# A nanobody against a Vibrio thioesterase

The target is a thioesterase from Vibrio, possibly a single domain of it.

Target sequence: MKITEFIKTFDVRFTDLNAGNHLSNHMFLAYITDHLSCYLNEHGWSLGNIYGYSTLLTEVSIKFKREVFEFDQVTLRISETNIKSRKLSIHFTATVKDKIVATSVHDYSLMKDNRISSISEDVTKLFLI

Starting nanobody, numbered sequentially rather than by an antibody scheme: QVQLQESGGGSVQAGGSLRLSCVASGSISSILLIDWYRQAPGKQRELVAGIFRGGATQYGDFVKGRFTISRDNAKNTVYLQMDSLKPEDTAVYYCAAETEDGTGEFPDYWGHGTQVTVSS

Predicted complex (target, then binder):
Amino acid sequence: MKITEFIKTFDVRFTDLNAGNHLSNHMFLAYITDHLSCYLNEHGWSLGNIYGYSTLLTEVSIKFKREVFEFDQVTLRISETNIKSRKLSIHFTATVKDKIVATSVHDYSLMKDNRISSISEDVTKLFLI
Amino acid sequence: QVQLQESGGGSVQAGGSLRLSCVASGSISSILLIDWYRQAPGKQRELVAGIFRGGATQYGDFVKGRFTISRDNAKNTVYLQMDSLKPEDTAVYYCAAETEDGTGEFPDYWGHGTQVTVSS
């Protein structure tokens, strides 16, 4: 299964809301983290162990296009990946009723023995689109 | 700004095929998603198919494998291959785009539409 074919949906709960009754920014990040964790699990890996490496999230950029409310069903997709020698960038797109509500870019480093490593070909294949 | 131009519409008998094209121009690097929508007389616009920048696709429930969305990045063109056409597919088909900078009402940009007519 290619990473772009791994699609998950979640229902926004009351406890996911901020004071303005919209999906909280930190809950959105939590659902994205879970999405990536589930994808890796489907391939026998985890955020703590991809071919013996662990992941380190180094930067997050989130752009909100539309508000998300309680009972909305949010669909998450990985819409793009970019791999440099030491940086993996994963682009997420969230939709509600087929309308984009948010996009985000998550930059990861891979760690082994407390050192940042170059991203191997084996790891790259997990994230090829 | 993004401009979208549809083409490939026309008349066909039931069971036939058509291929629609949507050519994008302008600030095309900002496009996150190209959709096809359709609107029959007296009905609301409904999603037919969409293709995200990274290649993921989406389809309306009524498509049931009859339509296929694809993209030619060299030509900045999105195609909708429509097979096994039925009279109920008769509608104006619109290309729509979502962009990185767009906010507010969906979608950020519409094309002008192309008529598809399927006769029994």
């Amino acid at each position: 299964m290619k990473i772009t074919e791994f699609i998950k949906t979640f229902d926004v709960r009351f406890t996911d809301l901020n004071a303005g009754n919209h999906l909280s920014n930190h809950m959105f990040l939590a659902y994205i983290t879970d999405h990536l964790s589930c994808y890796l699990n489907e391939h026998g890996w985890s955020l703590g162990n991809i071919y013996g490496y662990s992941t380190l999230l180094t930067e997050v950029s989130i752009k909100f296009k539309r508000e998300v409310f309680e009972f909305d069903q949010v669909t998450l997709r990985i819409s793009e990946t970019n791999i440099k020698s030491r940086k993996l960038s994963i682009h997420f797109t969230a939709t509600v009723k087929d309308k984009i509500v948010a996009t985000s870019v998550h930059d990861y480093s891979l760690m082994k023995d407390n050192r940042i490593s170059s991203i191997s070909e084996d790891v790259t294949k997990l994230f090829l689109i | 700004q993004v401009q979208l131009q549809e083409s490939g519409g026309g008349s066909v008998q039931a069971g036939g095929s058509l291929r629609l094209s949507c050519v994008a121009s302008g600030s095309i690097s900002s496009i996150l998603l190209i959709d096809w929508y359709r609107q029959a007389p007296g009905k609301q616009r409904e999603l037919v198919a969409g293709i995200f920048r990274g290649g993921a696709t989406q389809y309306g429930d009524f498509v049931k494998g009859r339509f296929t969305i694809s993209r030619d990045n060299a030509k900045n063109t999105v195609y909708l291959q429509m097979d096994s056409l039925k009279p109920e597919d008769t509608a104006v088909y619109y290309c729509a785009a979502e962009t990185e900078d767009g906010t507010g009402e969906f979608p950020d940009y519409w094309g002008h539409g192309t008529q598809v007519t399927v006769s029994s």

Every structure and outcome here is a computed prediction, and none was measured.

## Side chains facing the target's strands

The first candidate, L32I in CDR1, was predicted to diminish binding greatly. The binder's Leu32 had rested against target Ile100, but with isoleucine no reliable pose emerged. The two side chains are isomers, so branching next to the backbone may have been the difficulty.

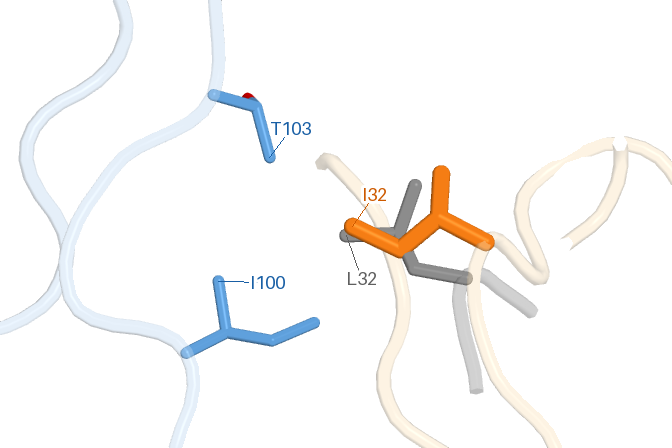
L32I near target Ile100 and Thr103, with the old side chain gray, the new one orange and target residues blue. Here and below, any dashes link polar atoms that lie close in one sampled model; a bond that most other predictions lack is treated as absent in the text.

Combining F52L in CDR2 with F106Q in CDR3 gave much weaker predicted binding. The binder's Phe52 had lain against target Arg77 and Thr93, and its Phe106 against target Arg66 and Lys99. With both rings gone, the nanobody could not be placed convincingly, and neither mutation could be singled out.

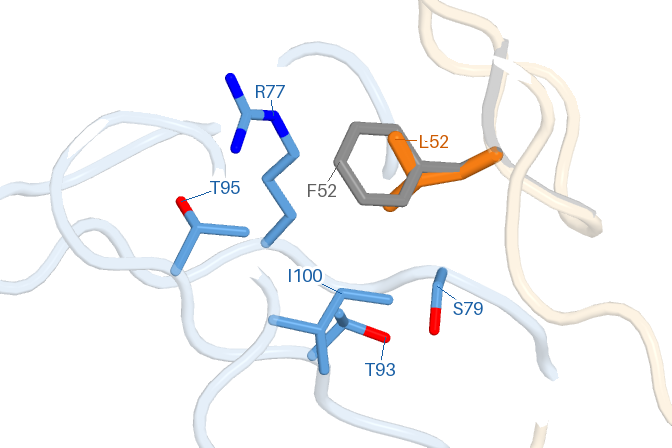
F52L laid onto the earlier pose, near target Arg77, Thr93 and Ile100.

L32I together with D108T was predicted to be very harmful. The binder's Asp108 had formed a salt bridge with target Lys65, which threonine cannot do. The pose was again uncertain, but L32I alone had caused that, so the cost of D108T remained unknown.

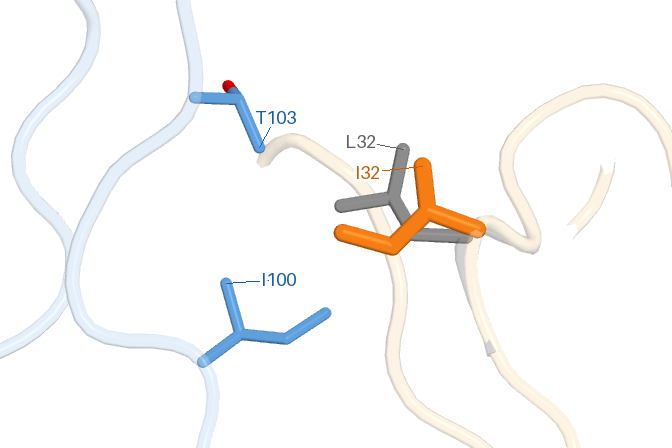
L32I laid onto the earlier pose, near target Ile100 and Thr103.

## CDR3 and the basic patch

With E105W, predicted binding was far weaker. The binder's Glu105 had only grazed target Arg66, which did little to explain why no dependable pose remained. Tryptophan may have disturbed the loop, or the negative charge may have mattered near this basic surface.

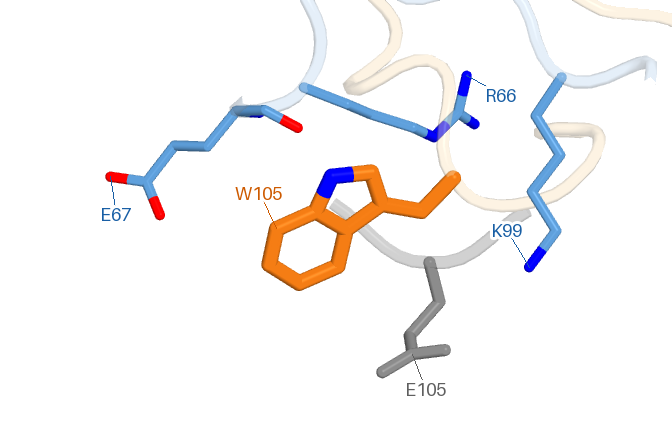
E105W laid onto the earlier pose, near target Arg66, Glu67 and Lys99.

G102Y was predicted to boost binding and became the running best. The binder's Gly102 had made a backbone hydrogen bond to target Lys65, whereas tyrosine leaned against that lysine, whose long carbon chain can accommodate a ring. Binder Asp101 took over the backbone bond, while binder Gly104 lost its bond to target Arg66.

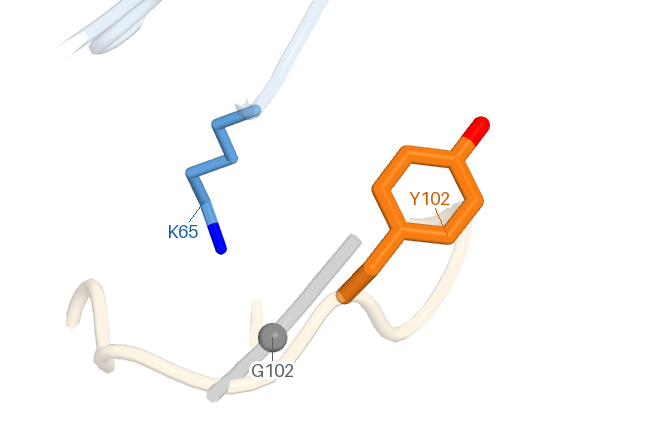
G102Y beside target Lys65.

## CDR2 around target Arg77, with neighboring loops

A56S was predicted to be helpful and was carried forward. The binder's Ala56 had sat against target Thr4 and Ser79; serine instead offered a hydroxyl for a hydrogen bond to target Arg77. Elsewhere, binder Tyr37 bonded to target Asp98, binder Phe52 shifted from target Ser79 and Thr93 toward Thr95, and binder Leu33 left target Ile100. The gain may therefore have reflected more than one bond.

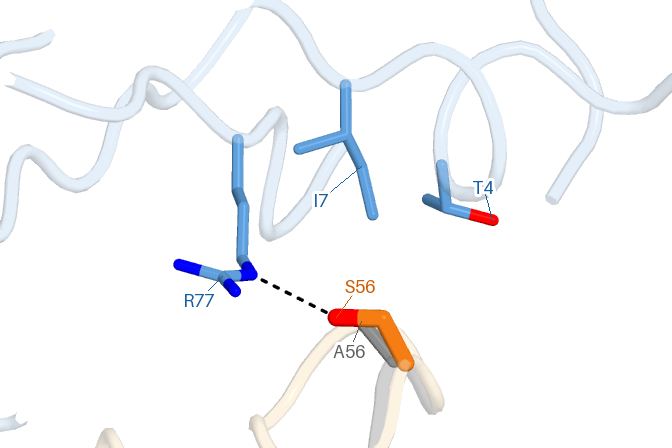
A56S near target Thr4, Ile7 and Arg77, with the old binder laid onto the new pose.

On its own, F52L was predicted to diminish binding severely. The binder's Phe52 had covered target Arg77 and Thr95, and leucine yielded no trustworthy pose. A flat ring probably suited the arginine and its neighbors better than a smaller, branched side chain.

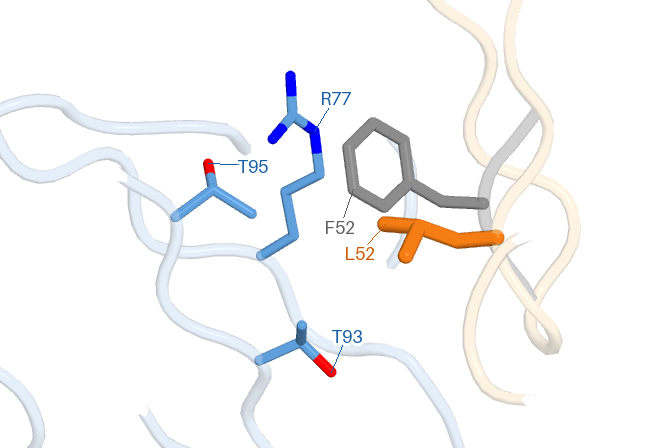
F52L near target Arg77, Thr93 and Thr95.

Predicted binding was much weaker for the pair R53Y and E98K. The binder's Arg53 had formed a salt bridge with target Glu80, while its Glu98 had bridged to target Arg66 and hydrogen-bonded to the backbone of target Ile100. The candidate had no settled pose. It removed two complementary charges and introduced a lysine near a basic patch, so either mutation could have been responsible.

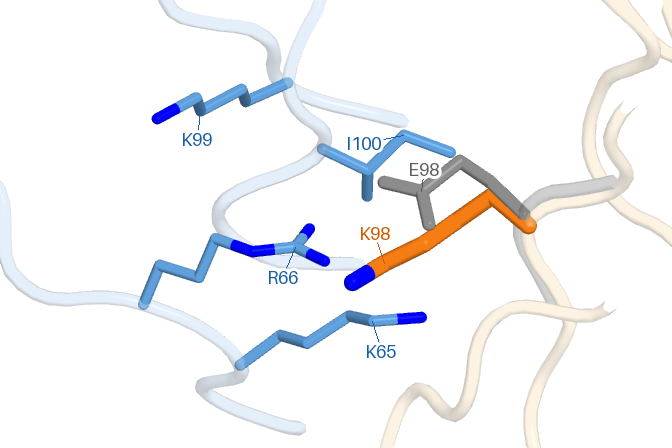
E98K laid onto the earlier pose, near target Lys65, Arg66, Lys99 and Ile100.

Q58R gave stronger predicted binding and joined the running best. The binder's Gln58 had merely brushed target Lys97 and Asp98. The longer arginine lay against Asp98 and hydrogen-bonded to its backbone, apparently outweighing the nearby like charge of target Arg77. Binder Leu33, Leu47 and Phe52 regained contact with target Ile100, Asp98 and Thr93, respectively, although binder Tyr37 lost its hydrogen bond.

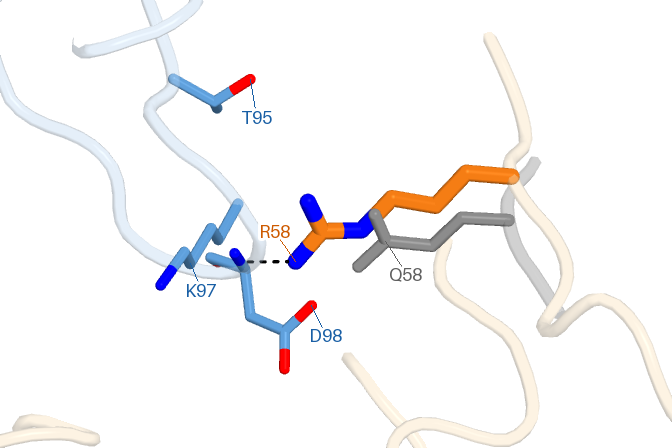
Q58R near target Thr95, Lys97 and Asp98.

The candidate carrying L32V and F52L was predicted to be very harmful. Both smaller side chains reached less of the target: Val32 kept target Ile100 but lost Thr103, and Leu52 kept target Arg77 and Thr93 but lost Thr95. Since F52L had been damaging alone, the effect of valine could not be judged.

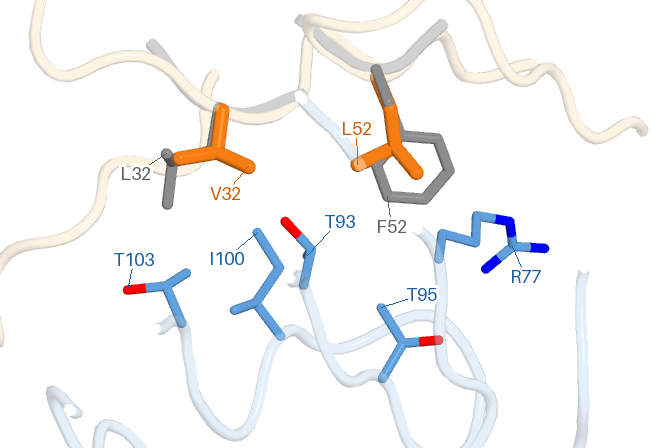
F52L and L32V near target Arg77, Thr93, Thr95, Ile100 and Thr103.

Together, S56A and T57L were predicted to boost binding, and both were kept. The binder's Ser56 had hydrogen-bonded to target Arg77 and the backbone of target Thr4; the restored alanine nestled against target Thr4 and Ser79 instead. Binder Leu57, like the threonine before it, scarcely reached target Arg77. These contacts did not clearly explain the gain, and neither mutation could take sole credit.

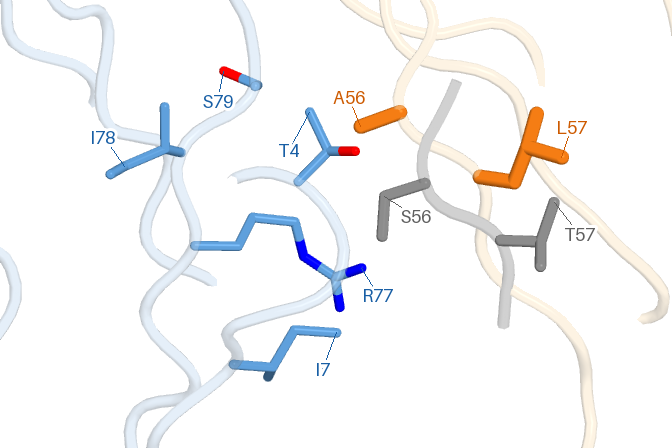
S56A and T57L near target Thr4, Arg77 and Ser79.

## The backbone of target Ile100

E98D was predicted to be harmful. The binder's aspartate preserved the salt bridge with target Arg66 and the contact with target Ile100, but lost glutamate's hydrogen bond to the Ile100 backbone. With charge unchanged, the shorter reach was the likely cause.

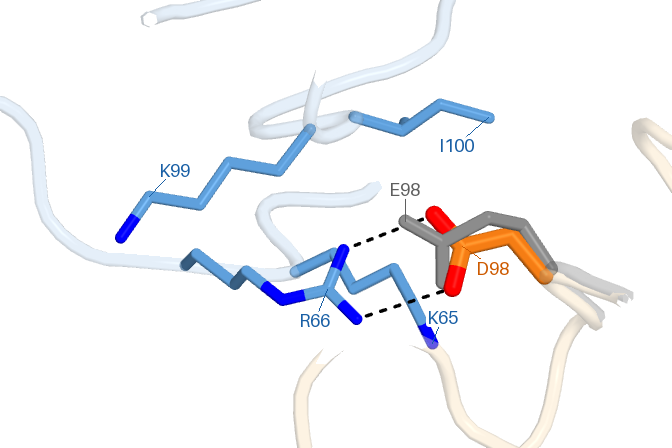
E98D near target Lys65, Arg66, Lys99 and Ile100.

## The CDR2 turn and its flank

Predicted binding was weaker with G55P. The binder's Gly55 had made only glancing contact with target Ser79 and Ile129. Proline pressed against Ile129, but the salt bridge from binder Arg53 to target Glu80 disappeared, perhaps because the rigid ring reshaped the turn.

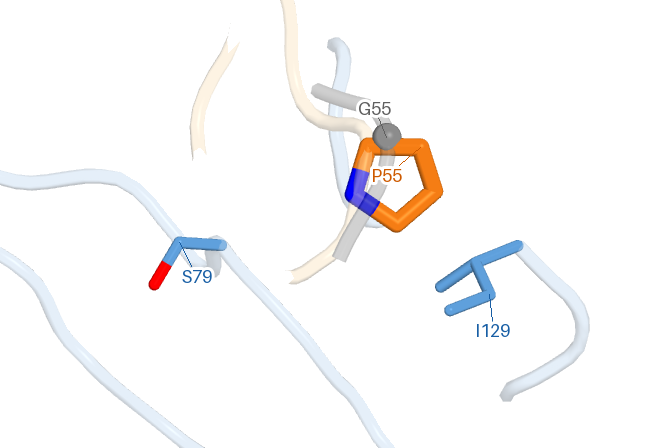
G55P near target Ser79 and Ile129.

A56L was predicted to diminish binding. The binder's leucine kept alanine's contacts with target Thr4 and Ser79 and added target Arg77, yet binder Arg58 no longer lay against target Asp98. Extra bulk may have nudged the loop out of place.

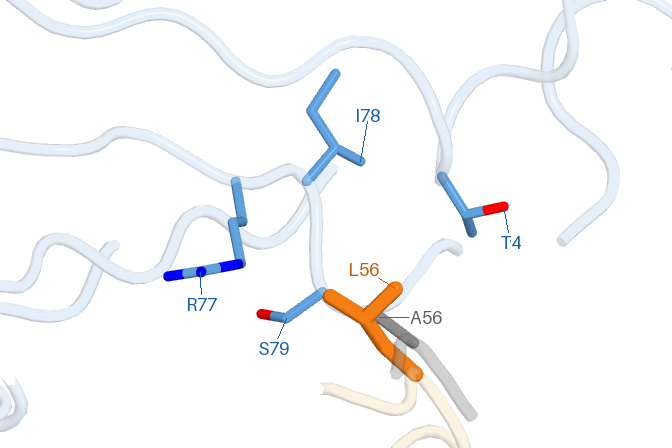
A56L near target Thr4, Arg77 and Ser79.

R58F produced far weaker predicted binding. The binder's phenylalanine only skimmed target Arg77, giving up arginine's packing and hydrogen bond at target Asp98, and the bridge from binder Arg53 to target Glu80 also vanished. Removing the like-charge pairing evidently did not compensate.

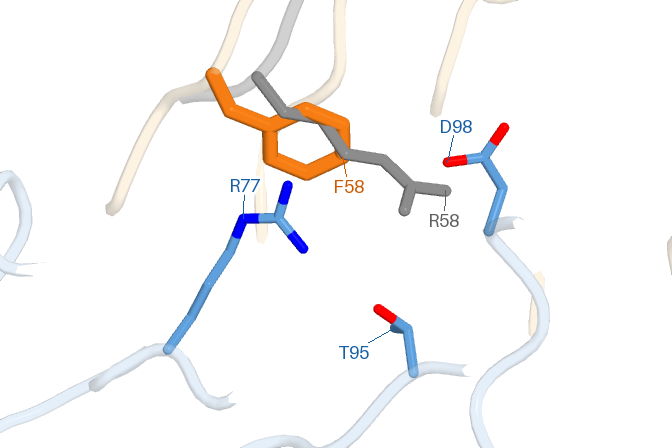
R58F near target Arg77, Thr95 and Asp98.

## CDR3 beside target Lys63

E100L with P107S was predicted to be helpful and became the running best. The binder's Glu100, which had bridged to target Lys63 in the starting design, was by now hardly in contact with it, whereas leucine settled against that lysine. Neither proline nor serine at binder position 107 touched the target consistently, though the swap may have loosened the loop.

Binder Glu98 traded its bridge with target Arg66 for bridges with Lys65 and Lys99, while binder Thr99 and Asp101 lost their backbone bonds to target Lys65. This rearrangement could not be assigned to either mutation alone.

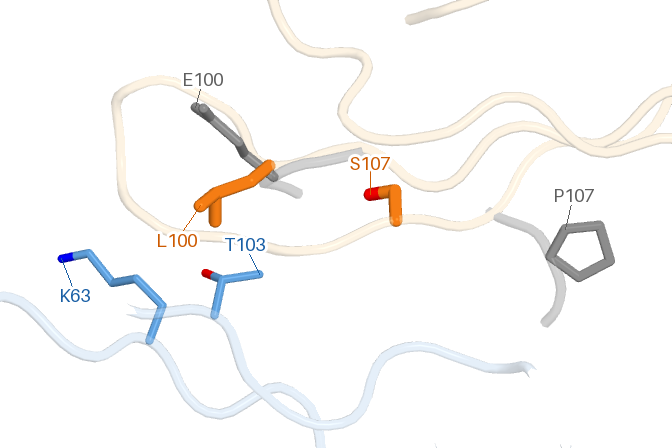
E100L and P107S with target Lys63 and Thr103.

## The resulting interface

That candidate was the best overall, with a well-defined modelled interface and much stronger predicted binding than the start. It carried T57L, Q58R, E100L, G102Y and P107S, with position 56 back at alanine.

Final nanobody: QVQLQESGGGSVQAGGSLRLSCVASGSISSILLIDWYRQAPGKQRELVAGIFRGGALRYGDFVKGRFTISRDNAKNTVYLQMDSLKPEDTAVYYCAAETLDYTGEFSDYWGHGTQVTVSS

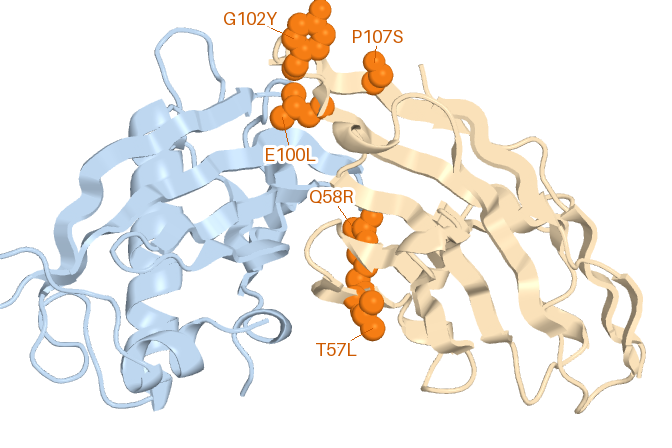
The final complex, with the target pale blue, the binder pale orange and side chains that differ from the start as orange spheres.

## What this target wants from a binder

The predictions favor hydrophobic packing flanked by complementary charges. Binder Leu32 and Leu33 covered target Ile100, and Phe52 lay across target Arg77, Ser79 and Thr93. In CDR2, the models favor a flexible glycine at 55, a small residue at 56 and arginine at 58 to reach target Asp98, alongside the bridge from Arg53 to target Glu80.

In CDR3, they favor glutamate at 98, long enough to reach the backbone of target Ile100; it and binder Asp108 both paired with target Lys65 and Lys99. Binder Leu100 and Phe106 supplied nonpolar surface against target Lys63, although neither was tested alone. Tyrosine at 102 helped when introduced but was not among the final interface's main contacts.

The predictions argue against isoleucine at 32, leucine at 52 or 56, proline at 55, phenylalanine at 58, aspartate at 98 and tryptophan at 105. Even conservative swaps were costly in the models, so shape and reach appear to matter as much as chemical class.